The target is a glutaredoxin domain-containing protein from Enterococcus.

Target sequence: MITLYCKTNCIQCKKTKLFLDAHRIPYIEKNIEEKEEFREEVKLYGFQSVPVLIPNASTGLNPWFGFHADELRKLKQK

Starting minibinder sequence: GPSPEADELIENLLALAKMIRARFRRSRNDPRELRRMLRNLRRVINKIEKMDADPRRKRRALKVYRRLFREVEKALKRVESQ

The predicted pose of the binder on its target:
Amino acid sequence: MITLYCKTNCIQCKKTKLFLDAHRIPYIEKNIEEKEEFREEVKLYGFQSVPVLIPNASTGLNPWFGFHADELRKLKQK
Amino acid sequence: GPSPEADELIENLLALAKMIRARFRRSRNDPRELRRMLRNLRRVINKIEKMDADPRRKRRALKVYRRLFREVEKALKRVESQ
């Protein structure tokens, strides 16, 4: 399952969610403003800000920060 | 009891370990980066130890992360002894 760390009023978060929703790619959303635990998880992955996307572990893809259409296209299934 | 969210986090941390290993290979002579890696690895190990997750997943993840911690620690000792 893909995990997306996000916050409110975040343009790159919105763009990422719009891409995932439009392509019907399922994901778990974790808003770092709702729980300090989520903010700490972002730091565990080595990032300082959102959006952070954690691909499904089976894909072998690395996590990334920001809106990246090229990386998002790799999540599409045929 | 174990939660699906905790199990998913462990699987994500297992994937993260692969990324850290690749970064370690690129930074094995940089003591500043190695110290940063050790701090982050200790944080991850502590998080996994406290999680209410499937014990098999926890044991597997701890084995991976503790081994990685020791490898980075050895590299730091080598670099600091130069």

All structures and outcomes described here are computed predictions, and none has been measured.

The first mutant is E8Q+E11A+S27A+K47V. In the starting binder, E8 lies against target M1 and hydrogen-bonds to its backbone, E11 grazes target A57, S27 has no lasting contact, and K47 rests on target L44. Predicted affinity is essentially unchanged, so the starting sequence remains the working design. The mutant cannot be placed reliably on the target, leaving its contacts unknown.

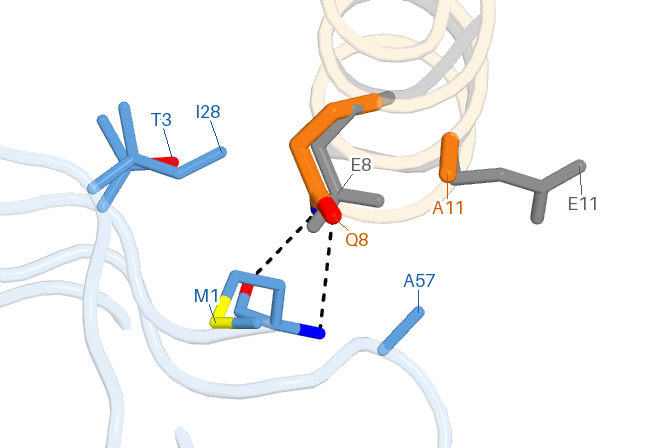
E8Q and E11A near target M1, T3, I28 and A57, with old side chains in gray, new ones in orange and target residues in blue. Throughout, dashed lines are the polar contacts of just the one model drawn; the text follows the consensus of the predictions, so the two can differ.

L16A trims a leucine on the binder's first helix that sits against target Y45. The result is a large predicted gain, and this becomes the working design. A16 still touches target Y45. Binder E8 no longer rests on target M1, but N12 gains a hydrogen bond to target T3, M19 reaches target F47, and R23 bonds to the backbone of target G46. The leucine was probably too bulky to let the helix settle.

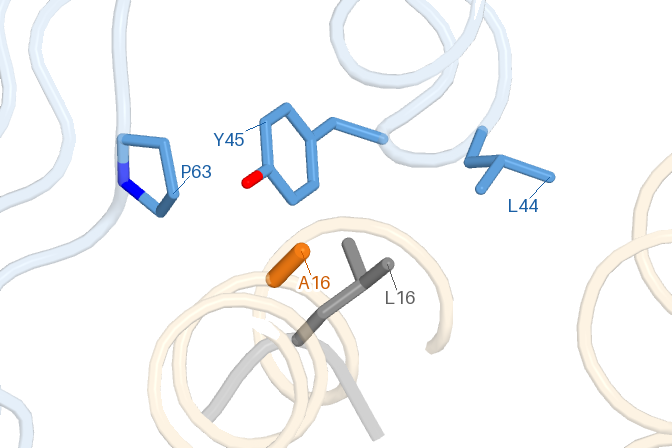
L16A beside target L44, Y45 and P63.

E8D+A15E+I20V+K47E alters both binder helices. E8 now hydrogen-bonds to target T3, A15 brushes target I54, P55, A57 and P63, I20 just reaches target Y45, and K47 rests on target L44. The calculation strongly disfavors the mutant and gives it no dependable placement. Carboxylates at 15 and 47 may be costly beside these largely nonpolar surfaces, though no single mutation can be blamed.

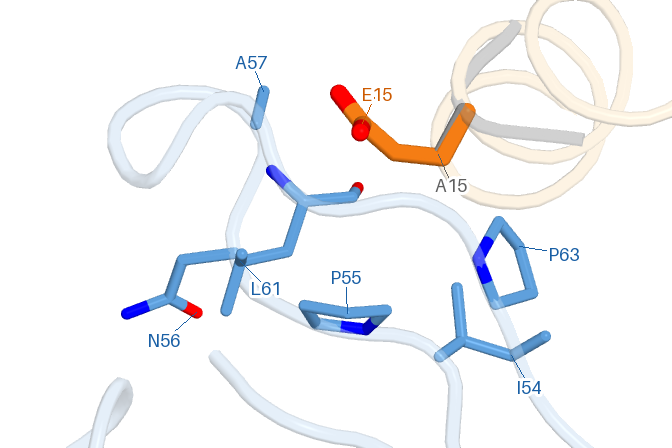
A15E among target I54, P55, A57 and P63.

In L13E+N40S, the binder residues replaced are a leucine lying against target Y45 and a second-helix asparagine bonded to the backbone of target L44. Predicted affinity is much lower, and no clear binding mode emerges. Glutamate would probably have to shed water to occupy the leucine's place, while serine may be too short to reach the backbone.

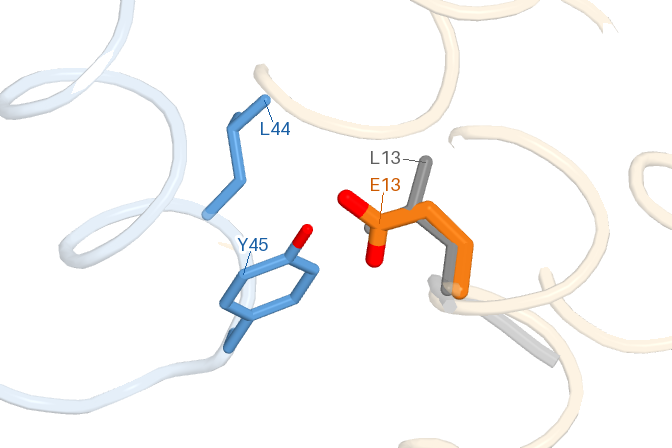
L13E near target L44 and Y45, overlaid on the working design's pose.

Next comes M19T+R43N+V44D+K47F. Binder M19 nestles against target F47, N62 and P63, while on the second helix V44, K47 and, more faintly, R43 touch target L44. This brings a large predicted loss. The binder adopts a different pose, with T19 bonded to the backbone of target D21, D44 in a salt bridge with target K14, and its new F47 against target I11 and K14. Losing the nonpolar side chains at 19 and 44 plausibly undermines the original site.

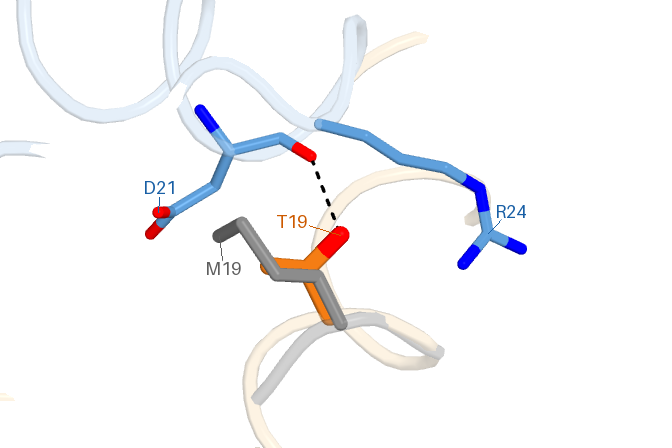
M19T near target D21 and R24, with the earlier binder overlaid on the mutant's pose.

N12Y+L13R changes two first-helix neighbors that both touch target Y45; N12 also contacts target I54 and hydrogen-bonds to target T3 and Y45. The pair is heavily disfavored by the calculation, which finds no trustworthy arrangement for the complex. A bulky ring and a long charged chain may crowd a closely fitting region.

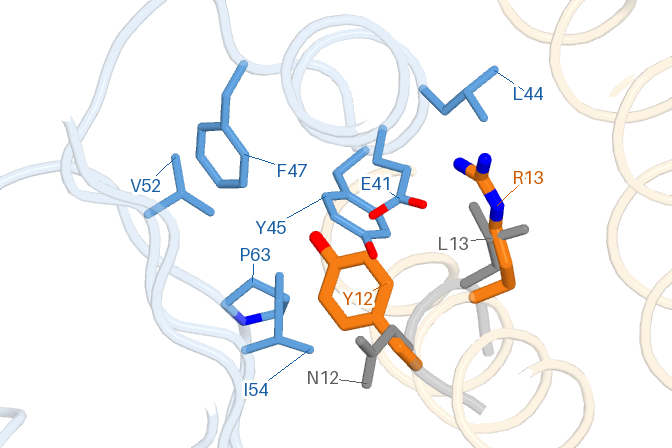
N12Y and L13R around target E41, L44, Y45 and I54, overlaid on the working design's pose.

K18R+I20F replaces two lightly engaged residues on the first helix: K18 skims target A57, G60 and N62, and I20 skims target Y45. Predicted affinity is higher, and both mutations join L16A in the working design. R18 lies against target G60 and hydrogen-bonds to its backbone, while F20 and now M19 press on target Y45. Binder L9 loses its contact with that tyrosine, R23 moves its backbone bond from target G46 to Y45, and N40 adds one to target G46. Arginine's extra hydrogen-bond donors and phenylalanine's broad ring could both contribute.

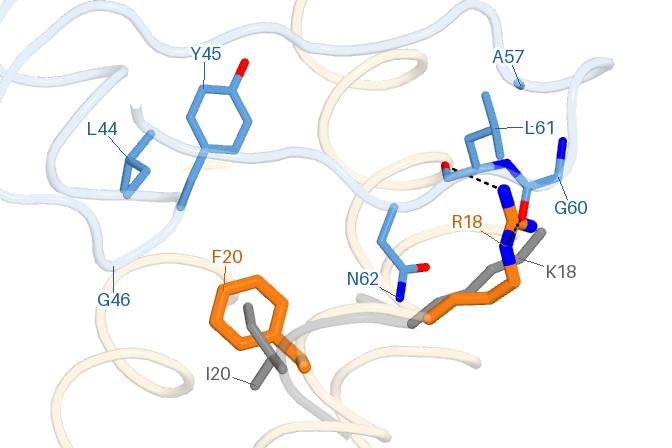
K18R and I20F with target Y45, A57, G60 and N62.

L13V+M19Q+R23E+K47Q spans the interface. L13 touches target Y45, M19 covers target Y45, F47, N62 and P63, R23 bonds to the backbone of target Y45, and K47 meets target L44. A steep predicted loss follows, with no well-defined complex. Glutamine is likely too polar for the methionine's surroundings, and glutamate cannot donate a hydrogen bond as arginine does.

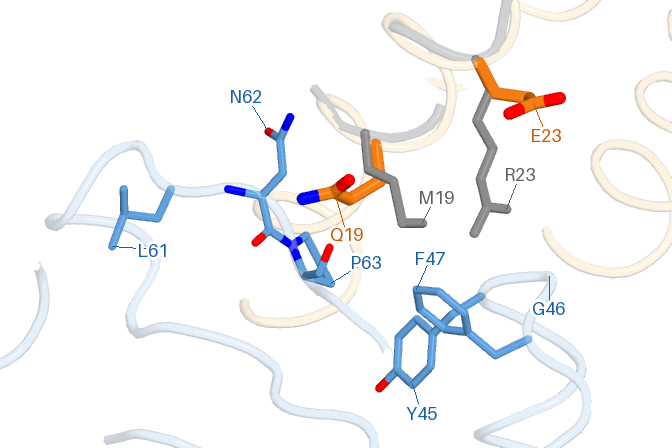
M19Q and R23E near target Y45, G46, F47 and P63, overlaid on the working design's pose.

A15Y+N40M enlarges a binder alanine next to target A57 and replaces the asparagine bonded to the backbone of target L44 and G46. Predicted affinity falls sharply. Y15 contacts target A57, G60 and L61 and bonds to their backbone, but M40 only grazes target G46. Binder E8, N12 and R23 also lose their polar links to target K30, T3 and Y45, respectively. The tyrosine may displace the helix, or the missing amide may be the problem; new contacts at one spot do not ensure a better whole.

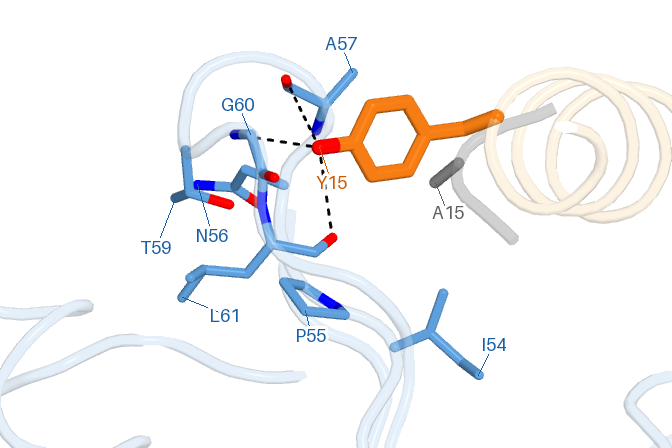
A15Y beside target I54, A57, G60 and L61.

E8M+R18S removes two charges from the binder: E8 forms a salt bridge with target K30, and R18 bonds to the backbone of target G60. The calculation shows no real preference, and the working design stays. M8 leans on target I28 and S18 hydrogen-bonds to target N62. Either these contacts compensate or the original ones contribute little.

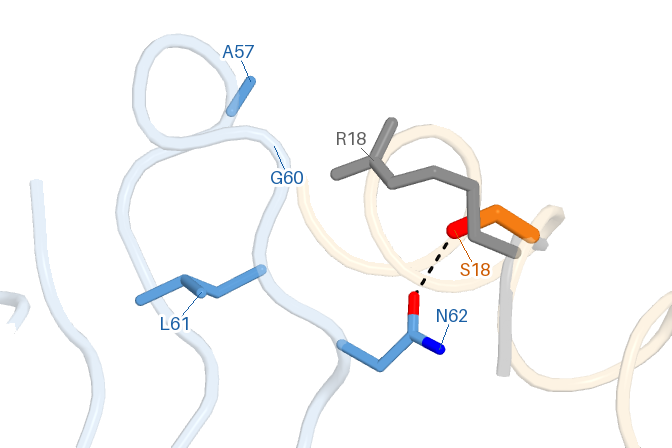
R18S near target A57, G60, L61 and N62.

R23W exchanges the first-helix arginine that bonds to the backbone of target Y45 for a large aromatic residue. This is a predicted loss. W23 finds no lasting partner on the target, so the hydrogen bond appears to be given up with nothing in return.

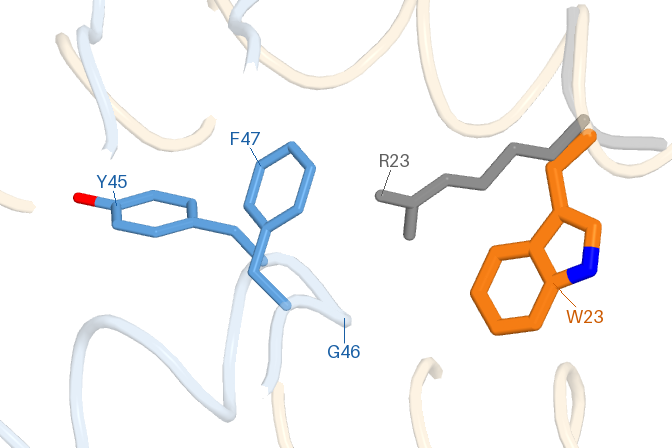
R23W with target Y45, G46 and F47.

E8F+L9D+L13V+N40H affects the binder's salt bridge to target K30, the leucines against target E41 and Y45, and the bonds to the backbone of target L44 and G46. Predicted affinity is far lower, and the binder's position is uncertain. D9 could be repelled by target E41, and histidine may not reproduce the asparagine's bonding geometry, but these effects cannot be separated.

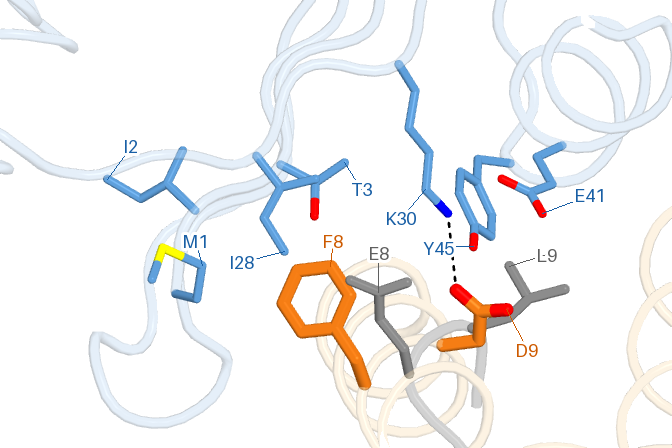
E8F and L9D near target T3, I28, K30, E41 and Y45.

E8I+N12L makes two polar positions hydrophobic. E8 pairs with target K30, while N12 hydrogen-bonds to target T3 and fits against target Y45 and I54. The mutant is strongly disfavored by the calculation. I8 has no persistent contact, and L12 still meets target Y45 and I54 but has no side-chain group for hydrogen bonding. Since position 8 accepted methionine earlier, N12L is the likelier cause.

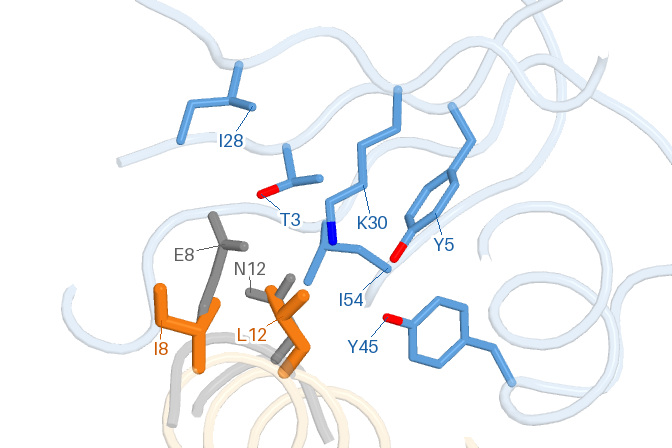
N12L and E8I among target T3, K30, Y45 and I54.

F20N+K47M replaces the binder's ring against target Y45 and its lysine against target L44. The predicted loss is large. N20 bonds to the backbone of target Y45, and M47 keeps the contact with target L44. Other contacts rearrange: binder L9, L13 and R23 gain some, while N12, A15 and M19 lose theirs with target T3, A57 and Y45, respectively. Because methionine preserves the lysine's contact, removal of the aromatic ring seems the better explanation.

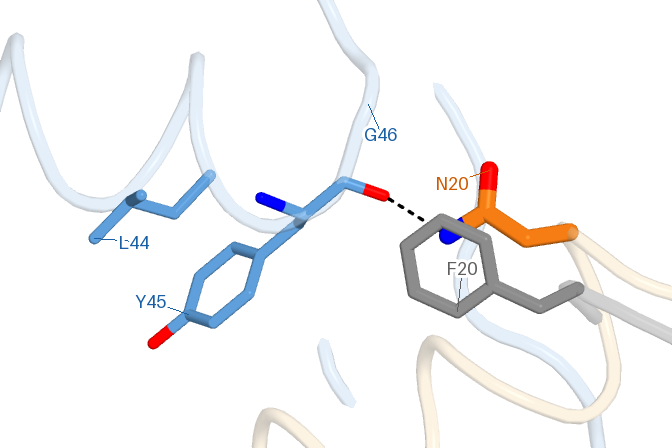
F20N beside target L44, Y45 and G46.

N12L+K47L puts leucine in place of both N12, which engages target T3, Y45 and I54, and K47, which lies along target L44. Predicted affinity drops greatly, with no reliable structure to inspect. Both mutants containing N12L fare poorly, suggesting that this site prefers a small polar amide, although the mutation is never tested alone.

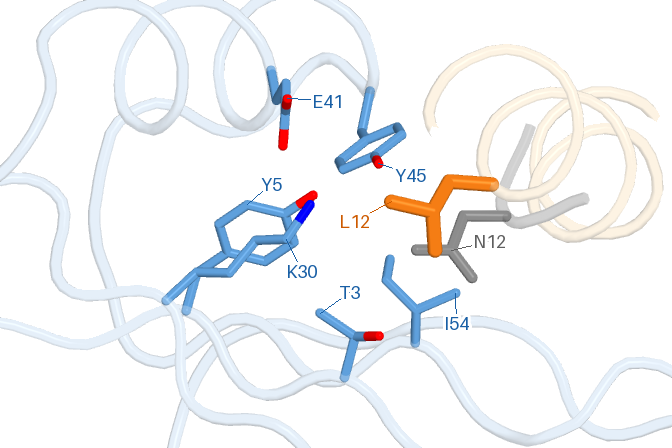
N12L near target T3, Y5, Y45 and I54.

N29G changes a binder loop residue with no regular contact with the target. It is neutral in the calculation and is not kept. G29 is equally uninvolved, and any added flexibility seems to matter little.

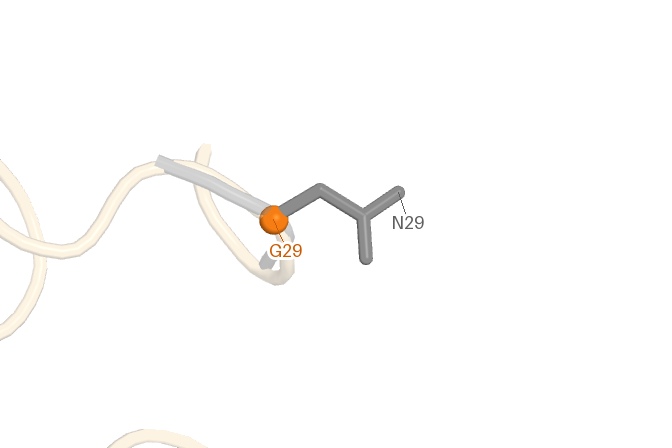
N29G in the binder's loop, with no target residue near enough to show.

M37L swaps one hydrophobic residue for another at a second-helix position that does not consistently touch the target. Predicted affinity stays about level, and the working design is retained. L37 does not engage the target either, yet binder E8 loses its salt bridge to target K30, and N12 its contacts with target T3 and Y45. The contacts do not explain this outcome, and they caution against attributing N12's apparent value to its hydrogen bond alone.

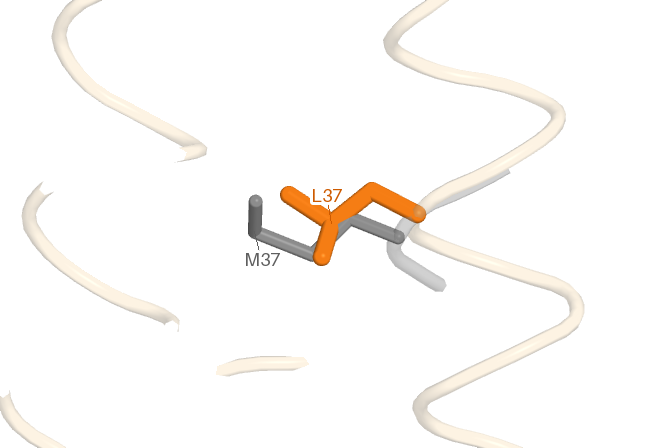
M37L on the second helix, with no target residue within drawing range.

E11A+A15I+A17V+R23W lies entirely on the first helix. E11 and A17 have no stable target contacts, A15 touches target A57, and R23 bonds to the backbone of target Y45. The combination is favored by the calculation and becomes the working design. I15 contacts target I54 as well as A57, whereas A11, V17 and W23 hold no steady contacts. R23W was disfavored alone, so the other mutations presumably outweigh or remove its cost. Better hydrophobic filling by I15 is the most visible candidate, though it is not isolated.

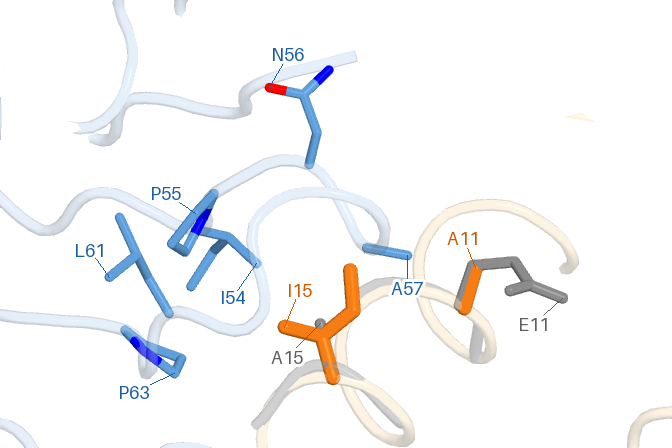
A15I and E11A near target I54, P55, A57 and P63.

That mutant is the best design overall. It carries E11A+A15I+L16A+A17V+K18R+I20F+R23W and has a confidently modelled interface, with far higher predicted affinity than the start.

Final sequence: GPSPEADELIANLLIAVRMFRAWFRRSRNDPRELRRMLRNLRRVINKIEKMDADPRRKRRALKVYRRLFREVEKALKRVESQ

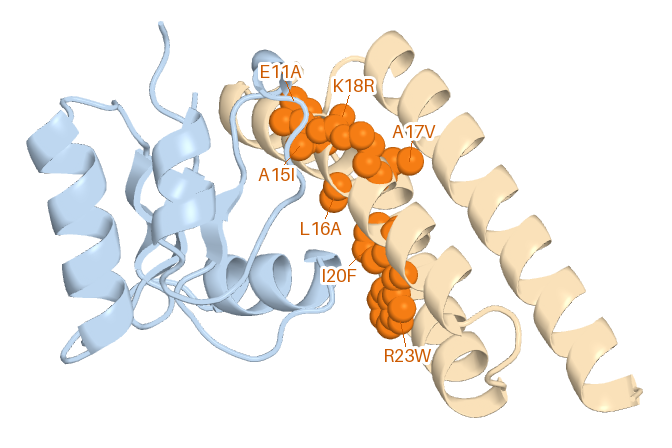
The final complex, with the target in pale blue, the binder in pale orange and side chains that differ from the start as orange spheres.

The predictions favor a binder that surrounds target Y45 with nonpolar side chains of suitable size. The clearest lesson is alanine rather than leucine at binder position 16, flanked by L13, an aromatic F20, and an M19 that extends to target F47, N62 and P63. Mutations made in combination also support a medium hydrophobic residue at 15 against target I54 and A57, L9 against target E41, and V44 with the long chain of K47 against target L44.

Among polar residues, the calculation appears to prefer asparagine at binder position 12, beside target T3, and at 40, facing the backbone of target L44 and G46. Arginine suits position 18 near target G60, though positions 8 and 18 allow some variation, and N29G and M37L make little difference. At 23, arginine is favored over tryptophan in the only direct comparison, even though the final design carries W23.

The disfavored mutants suggest avoiding new charges at binder positions 9, 13, 15 and 44, polar replacements at 19 and 20, and loss of the asparagines at 12 and 40. Each of these warnings is an inference from mutations made together.